# Changing a minibinder against CheW

The target is the chemotaxis protein CheW from Burkholderiales.

Target sequence: MQASPQARVVAAAVAPAEAPPTAQYLRFALGREHFALPIESVREILELAELTPVPLMPAFLRGVMNLRGVVVPVIDLASRFDLGNTVATRRSCVVVVELPGSETGTRVLGMLVDSVSEVVDLAADRIEPTPALGTCIAPGFIRGMARLPGRLVMVLDLARVLDAEDLDRLVSQHAAH

Starting binder: QSRRRRARFDLRIVFEKKGASHGASYNGRIPVFYRTDADGNDVQMTPDEARAFVRENYPDRREELIALVDLMERLLNR

The predicted pose of the binder on its target:
């Protein structure tokens, strides 16, 4: 006989008070790979222009730019991730982000990317844990994976990718000579 | 020599908080389009103005930059 299983439906309905919190993410490309970062970290997006090279710098430091009186280093993310160096195209952009500094205040850095493709809203529970193996970049740079229609996107941990003390150390070690 | 009239950084998309309109509880930023005039000042543009600016000033990147403006405009639609 069919029991009265309506209780199962009631038990399953606990908890969703409102939509899960979401945040906006900027999706961008490096080669064939797709990445995302929180748009709250993005200060501005610039079309690619000529950068001032800095001699004797690590390969990932593509150059610097003057952004309203502030010298901003521009990081070639593909190089940072060991995916090769960016070849600038008509779609290349500089994504300017703001991160905590090494002592006080914030740091502003540019990231050279191959293209910016969309902005999406993602709930935190849609960001799945990073596999231990099989990612094309170091897992320590990845906060998690998000599955969007037709593609898998790596959500970056910007604090680790652009760790101010690590970058300052690498630049200082290189510039020591 | 300090010719800053090149098209470097003429189109800027700046993500600004919208707190002045709705109080301090904003969690999101919205894109605002700017161009730089000949004196180096920022001039705010609507999305339509930004697309027109791209068509006039970026013939080699027109479709790519218009697509970027279109993408950012979707964040402005309520």
């Amino acid at each position: 006989m069919q029991a009265s299983p309506q209780a199962r439906v009631v038990a399953a309905a606990v908890a969703p008070a409102e939509a899960p919190p979401t945040a906006q993410y900027l999706r961008f490309a490096l080669g064939r790979e797709h990445f995302a970062l929180p748009i709250e970290s993005v200060r501005e997006i610039l079309e690619l222009a000529e950068l001032t090279p800095v001699p004797l710098m690590p390969a990932f430091l593509r150059g610097v730019m003057n952004l309203r009186g502030v010298v901003v280093p521009v990081i070639d993310l593909a190089s940072r991730f060991d995916l090769g160096n960016t070849v600038a195209t008509r779609r290349s952009c500089v994504v300017v982000v703001e991160l905590p500094g090494s002592e006080t205040g914030t740091r502003v850095l540019g990231m050279l990317v191959d293209s910016v493709s969309e902005v999406v809203d993602l709930a935190a529970d849609r960001i799945e844990p990073t596999p231990a193996l099989g990612t094309c970049i170091a897992p320590g740079f990845i906060r998690g994976m998000a599955r969007l229609p037709g593609r898998l996107v790596m959500v970056l941990d910007l604090a680790r990718v652009l760790d101010a003390e690590d970058l300052d150390r690498l630049v200082s070690q290189h510039a020591a000579h | 020599q300090s010719r800053r009239r090149r098209a470097r950084f003429d189109l800027r998309i700046v993500f600004e908080k919208k707190g002045a309109s709705h109080g301090a509880s904003y969690n999101g930023r919205i894109p605002v389009f700017y161009r730089t005039d000949a004196d180096g000042n920022d001039v705010q543009m609507t999305p339509d103005e930004a697309r027109a600016f791209v068509r006039e000033n970026y013939p080699d990147r027109r479709e790519e930059l218009i697509a970027l403006v279109d993408l950012m405009e979707r964040l402005l639609n309520r």

Every structure and outcome here comes from computation, so the verdicts reflect predictions rather than measured affinities.

## Arginine 61 to tyrosine, glutamate 64 to lysine, leucine 68 to valine, leucine 75 to valine

The starting binder, our first incumbent, has no reliable placement on CheW. What follows from changing its loop residue Arg61 and three positions in its second helix?

Result: Predicted binding is reduced, and the variant is dropped. Its placement is also uncertain, so contacts offer no explanation.

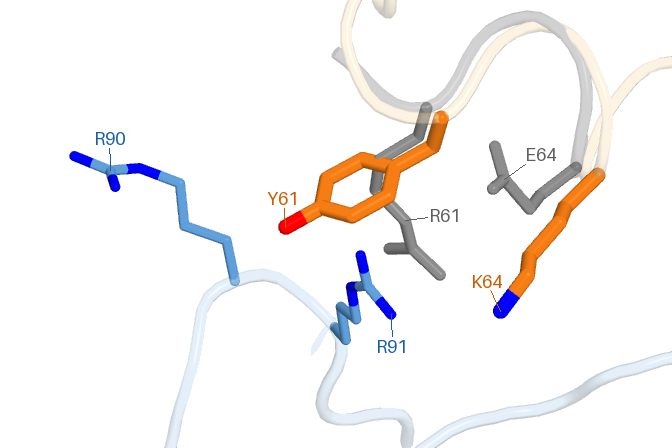
Binder Tyr61 and Lys64 near target Arg90 and Arg91, with old side chains overlaid in gray, new ones orange and target residues blue. Each close-up shows one of several predicted models, with close polar atoms joined by dashes; the discussion ignores those that don't recur across predictions.

## Phenylalanine 9 to leucine, leucine 11 to glutamate, arginine 12 to lysine, valine 14 to leucine

These residues lie in or just before the binder's first strand, without dependable contacts. How does the variant fare?

Result: The set is predicted to be damaging and is discarded. Again there is no trustworthy pose to interpret.

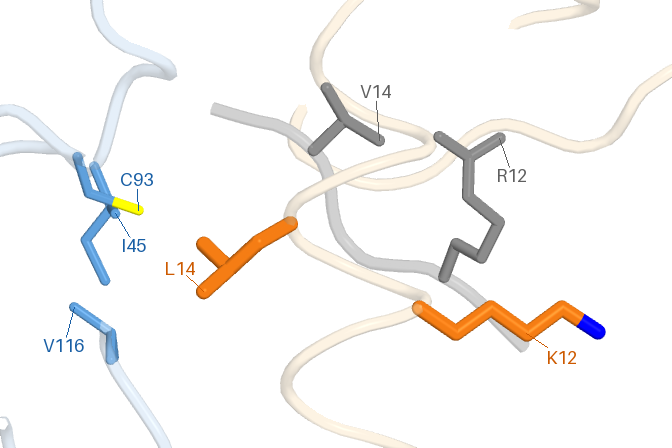
The changes to Leu14 and Lys12, with target Ile45, Cys93 and Val116.

## Arginine 3 to phenylalanine, phenylalanine 15 to leucine, asparagine 27 to serine, arginine 29 to isoleucine

Binder positions 3 and 27 are in loops, 15 and 29 in strands, all without established partners. What does replacing them do?

Result: Predicted binding is greatly improved, and this variant becomes the incumbent. Leu15 packs against target Ile39 and Val42 and pairs its backbone with Arg43. Ile29 also meets target Ile39, while Phe3 and Ser27 make no lasting contact. Covering this hydrophobic patch plausibly anchors the binder, though no change is isolated.

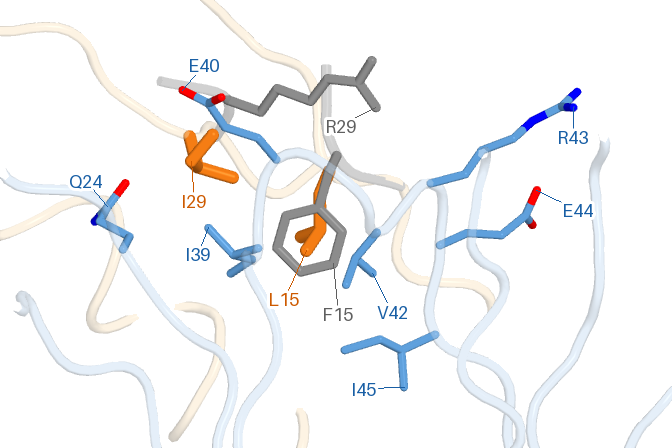
The changes to Leu15 and Ile29, beside target Ile39, Val42 and Arg43.

## Arginine 61 to tyrosine, glutamate 64 to tyrosine, leucine 71 to lysine, arginine 78 to isoleucine

Binder loop residues Arg61 and Arg78 form salt bridges with target Glu47 and Asp121, respectively. On the helix, Glu64 touches target Arg90 and Arg91, and Leu71 lies against Val116, Ser117 and Glu118. What happens when all four change?

Result: The combination is predicted to diminish binding sharply and is rejected. The pose becomes unreliable. Losing complementary charges may contribute, but the effects cannot be separated.

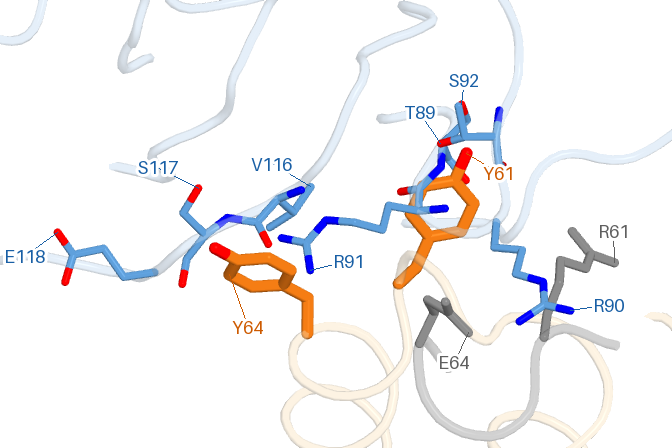
The changes to Tyr61 and Tyr64, overlaid on the incumbent's pose near target Arg90 and Arg91.

## Leucine 71 to isoleucine

Binder Leu71 rests on the target strand at Val116, Ser117 and Glu118. Does moving its side-chain branch matter?

Result: The change is predicted to be advantageous and joins the incumbent. Ile71 has the same partners, so contacts do not explain the gain; its shape may simply fit better.

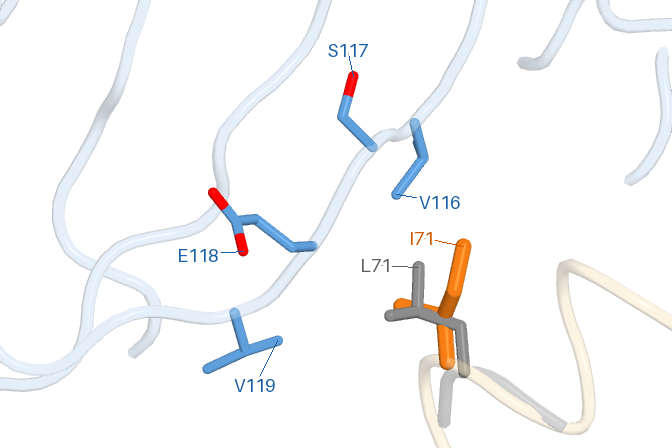
The change to Ile71, against target Val116, Ser117 and Glu118.

## Tyrosine 58 to asparagine, alanine 67 to glutamate

Binder Tyr58, in a loop, packs against and hydrogen-bonds to target Glu47. Helical Ala67 has no steady partner. What do a smaller polar group and an added charge bring?

Result: The pair is predicted to boost binding greatly, and both enter the incumbent. Asn58 keeps the hydrogen bond, and Glu67 forms a salt bridge with target Arg91. Elsewhere, binder Phe3 settles against target Val64 and Val71 and gains a backbone hydrogen bond to Asn66. The charge pairing and the settled tail may both help.

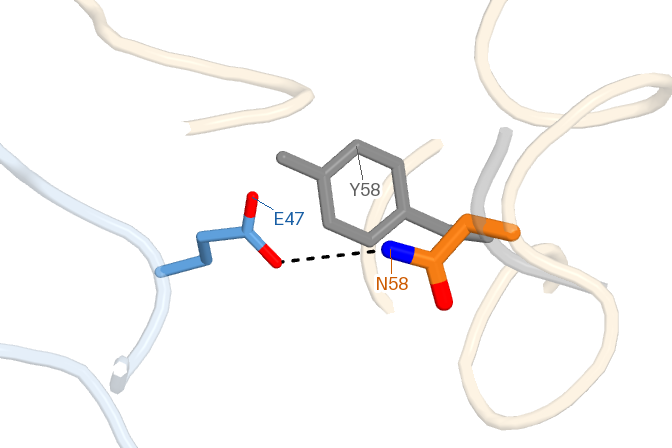
The change to Asn58, beside target Glu47.

## Serine 25 to proline

Binder Ser25, in a loop, hydrogen-bonds to the backbone of target Thr22. What does proline do here?

Result: Predicted binding is unchanged, so the incumbent stays. Pro25 loses that contact, and binder Lys17 loses its bond to target Val42. A new hydrogen bond from binder Tyr26 to target Glu40 may compensate.

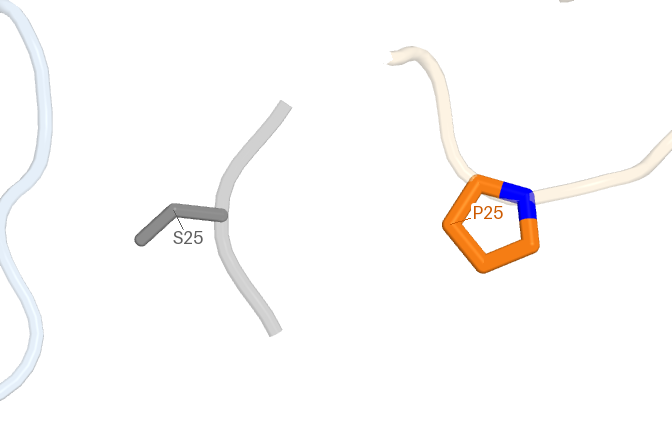
The change to Pro25, with no target residue close enough to draw.

## Leucine 68 to phenylalanine

Helical binder residue Leu68 packs against target Ile45 and Val116. How does an aromatic ring compare?

Result: Predicted binding is reduced, and leucine stays. Phe68 keeps both partners, but binder Ile71 loses target Val116 and binder Leu75 loses Ile39. The bulkier ring probably shifts the helix, disturbing its neighbours' packing.

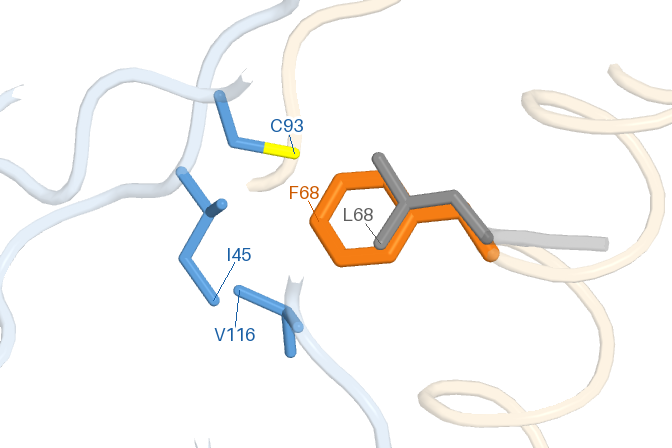
The change to Phe68, with target Ile45, Cys93 and Val116.

## Arginine 4 to serine, alanine 7 to tryptophan

In the binder's N-terminal tail, Arg4 grazes target Asn66, and Ala7 pairs backbones with it. What comes of shrinking one and enlarging the other?

Result: The pair is predicted to be damaging and is not kept. Ser4 gains a backbone hydrogen bond to target Asn66. Trp7 contacts target Glu50, Leu51, Met65 and Asn66 but loses the backbone pairing. Binder Arg6 and Phe9 also lose contacts, suggesting that accommodating the ring displaces the tail.

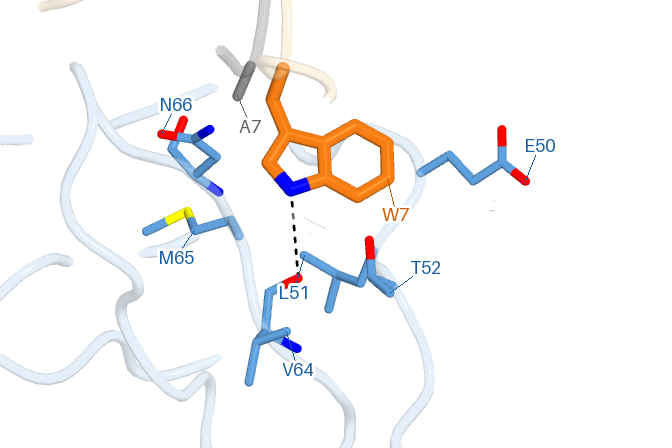
The change to Trp7, near target Glu50, Leu51, Met65 and Asn66.

## Arginine 6 to serine

Binder Arg6 lies along target Asn66 and Arg68. Does its length matter?

Result: The change is predicted to be tolerated, without displacing the incumbent. Ser6 hydrogen-bonds to the backbone of target Arg68, and binder Arg61 gains bonds to the backbone at Arg90 and Ser92. The long side chain appears dispensable.

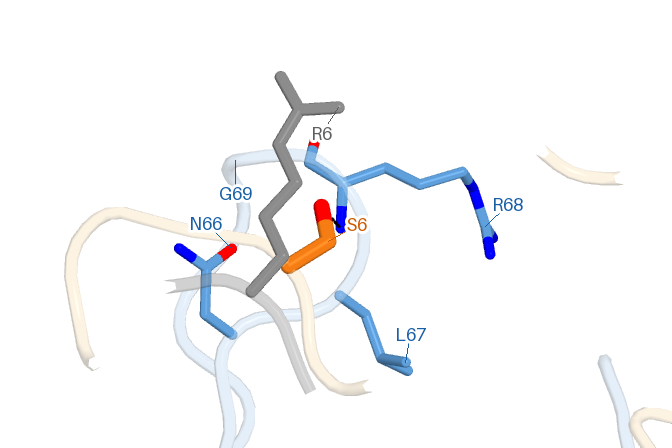
The change to Ser6, beside target Asn66 and Arg68.

## Arginine 6 to proline, aspartate 42 to glutamate, isoleucine 71 to leucine, methionine 72 to phenylalanine

Alongside the Arg6 and Ile71 contacts already described, binder strand residue Asp42 brushes target Arg68, and helical Met72 packs against Leu26, Ile45 and Val119. What is the combined effect?

Result: Predicted binding is unchanged, and nothing carries forward. Pro6 makes only glancing contact, Glu42 packs against target Arg68, Leu71 keeps its partners, and Phe72 adds Val116. Binder Leu68 and Leu75 lose target Ile45 and Ile39, respectively. Since leucine alone is less favorable at 71, gains and losses may cancel.

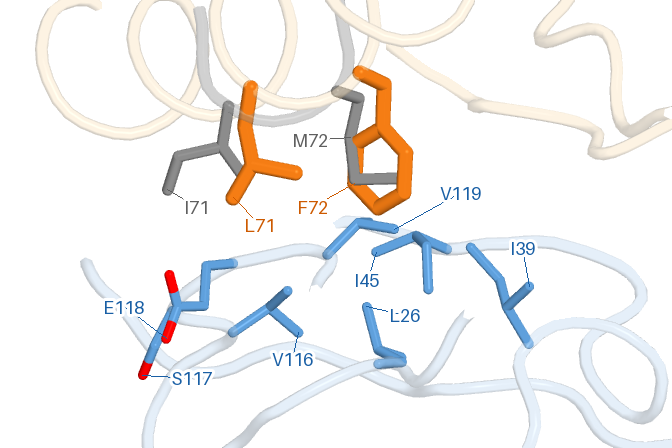
The changes to Phe72 and Leu71, near target Leu26, Ile45, Val116 and Val119.

## Phenylalanine 3 to tyrosine, arginine 6 to valine, alanine 7 to glycine, leucine 75 to lysine

Binder Phe3 covers target Thr52, Val64, Asn66 and Val71, while Arg6 and Ala7 also meet Asn66. Helical Leu75 touches target Ile39 and Val119. How do these replacements fare?

Result: Together they are predicted to diminish binding, and the incumbent remains. Tyr3 loses packing with target Asn66 and Val71, Val6 loses Arg68, and Lys75 loses Ile39; Gly7 preserves the backbone pairing. Polar groups on hydrophobic patches are a plausible cause, though none is tested alone.

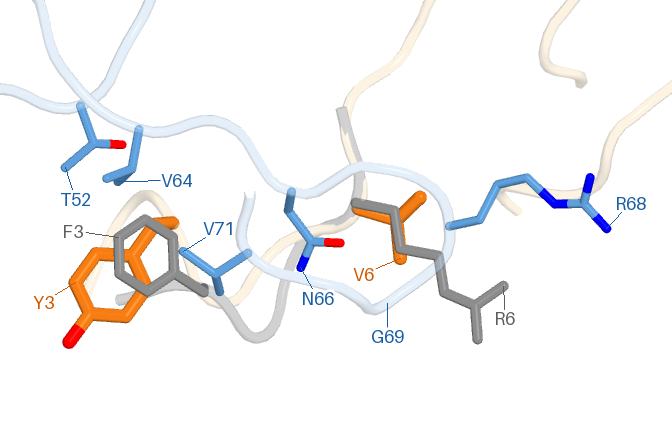
The changes to Tyr3 and Val6, near target Thr52, Val64, Asn66 and Arg68.

## Phenylalanine 3 to methionine, isoleucine 71 to lysine

Binder Phe3 occupies the patch around target Val64, and Ile71 rests on Val116 through Glu118. What do flexible side chains do here?

Result: The pair is predicted to be tolerated but is not adopted. Met3 retains the ring's partners and adds target Met65. Lys71 touches target Ser117 and hydrogen-bonds to the backbone of Val116, perhaps offsetting lost packing along the helix.

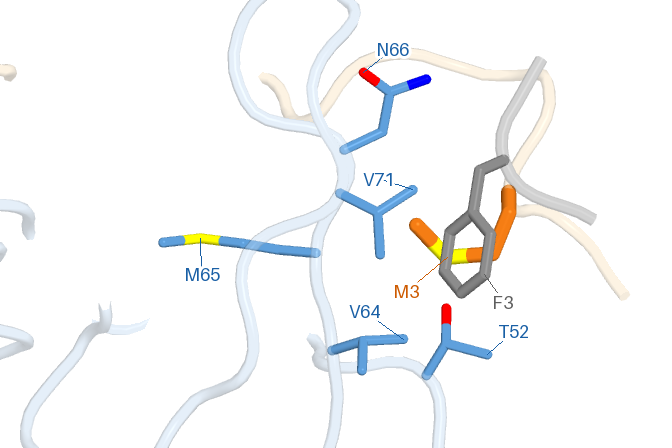
The change to Met3, among target Thr52, Val64, Met65, Asn66 and Val71.

## Aspartate 10 to glycine, valine 14 to proline, arginine 61 to histidine, glutamate 67 to aspartate

Binder Asp10 makes a backbone hydrogen bond to target Glu47 despite their like charges, and Val14 touches Glu44. Binder Arg61 and Glu67 form salt bridges with target Glu47 and Arg91. How does this set compare?

Result: Predicted binding is unchanged, leaving the incumbent in place. Both salt bridges vanish, but His61 hydrogen-bonds to the backbone of target Arg91, and Pro14 still touches Glu44. Gly10 removes the repulsion, and binder Leu11 pairs backbones with target Glu47, which may balance the losses.

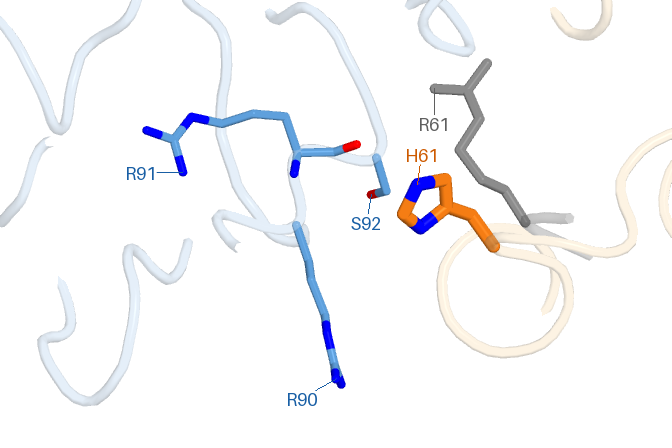
The change to His61, near target Arg90, Arg91 and Ser92.

## Leucine 15 to glycine, isoleucine 71 to lysine

Binder Leu15 covers target Ile39 and Val42 while pairing with Arg43; Ile71 sits against Val116 through Glu118. What happens when both are replaced?

Result: The variant is predicted to be severely damaging and is rejected. No reliable pose remains. Because Lys71 is tolerated alongside Met3, suspicion falls on Gly15, which removes a hydrophobic side chain and may loosen the strand.

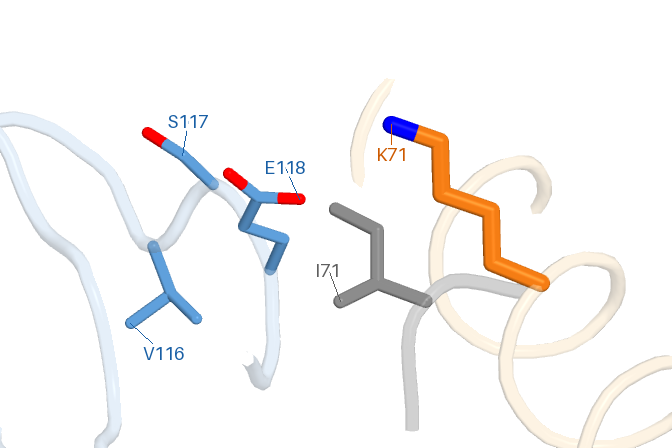
The change to Lys71, overlaid on the incumbent's pose near target Val116, Ser117 and Glu118.

## Arginine 5 to glutamine

Binder Arg5, in the tail, makes a backbone hydrogen bond to target Asn66. Does its charge matter?

Result: Predicted binding is unchanged, and arginine stays. Gln5 only skims target Asn66, suggesting that neither the charge nor that bond is essential.

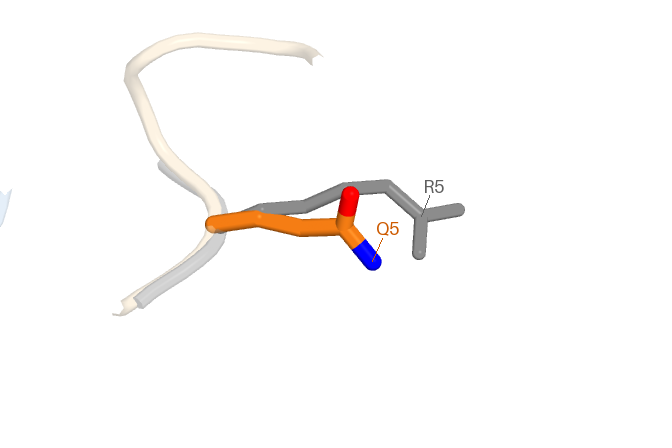
The change to Gln5, with no target residue within drawing range.

## Arginine 61 to lysine

Binder Arg61 forms a salt bridge with target Glu47, hydrogen-bonds to the Leu48 backbone and touches Arg90. How does another basic residue compare?

Result: The swap is predicted to be tolerated, and the incumbent stands. Lys61 preserves these interactions, probably because it offers similar charge and reach.

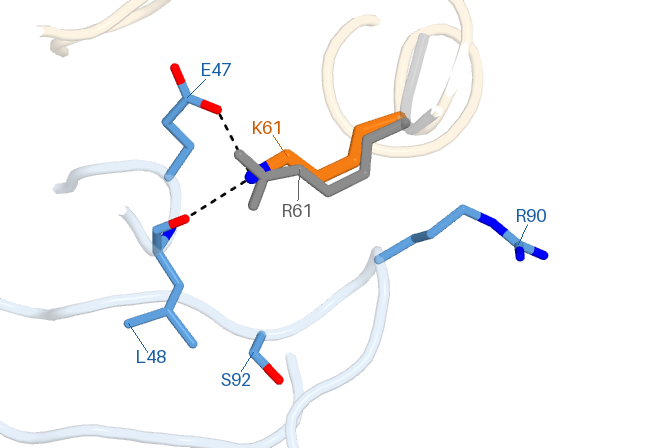
The change to Lys61, with target Glu47, Leu48, Arg90 and Ser92.

## Arginine 6 to lysine, aspartate 42 to phenylalanine

Binder Arg6 contacts target Asn66 and Arg68, while Asp42 lies just within reach of Arg68. What do lysine and a ring offer?

Result: Predicted binding is unchanged, so neither is kept. Lys6 retains only target Asn66, while Phe42 packs against Arg68, apparently trading one peripheral contact for another.

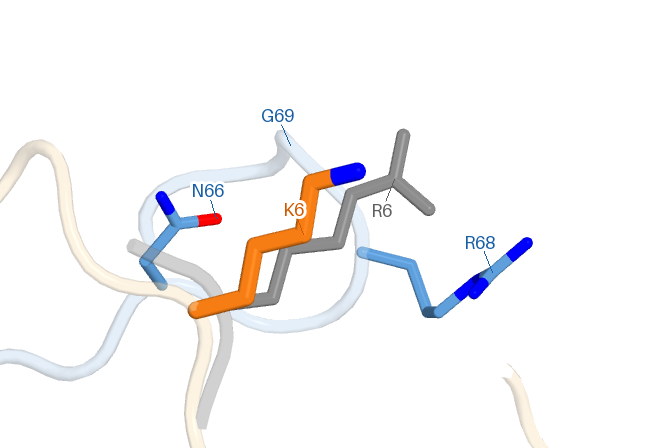
The change to Lys6, near target Asn66, Arg68 and Gly69.

## The final design and what CheW wants

The best design carries Phe3, Leu15, Ser27, Ile29, Asn58, Glu67 and Ile71. Its modelled interface is confident, and its predicted binding is greatly improved over the start.

Final binder: QSFRRRARFDLRIVLEKKGASHGASYSGIIPVFYRTDADGNDVQMTPDEARAFVRENNPDRREELIELVDIMERLLNR

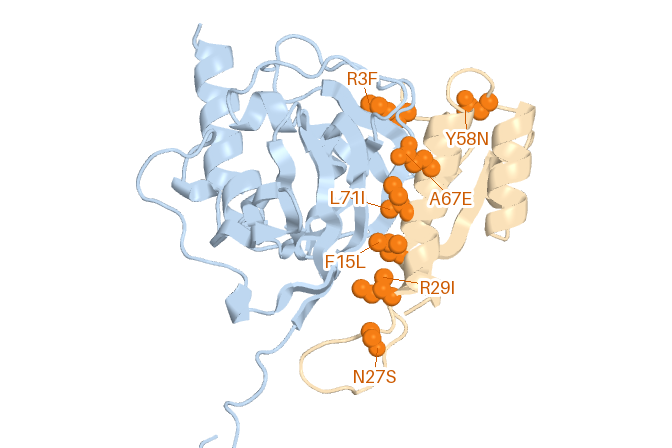
The final complex, with target pale blue, binder pale orange and changed side chains as orange spheres.

The predictions favor a binder strand whose Ile13 and Leu15 pair backbones with target Ile45 and Arg43, with Leu15 and Ile29 covering target Ile39. Beside it, binder Leu68, Ile71, Met72 and Leu75 provide a hydrophobic helical face for target Ile45, Val116 and Val119. Leucine is preferred to phenylalanine at 68, and isoleucine to leucine at 71.

The favored tail has a nonpolar residue at 3 for target Val64 and Val71, and a small one at 7 pairing with Asn66. Around the edges, binder Asn58 and a basic residue at 61 suit target Glu47, Glu67 suits Arg91, and Arg78 suits Asp121, although some salt bridges appear replaceable. Binder positions 5, 6, 25 and 42 look permissive.

The predictions argue against extra bulk at binder position 68. Less certainly, because these changes come in groups, they discourage glycine at 15, tryptophan at 7, and added polarity at 3 and 75.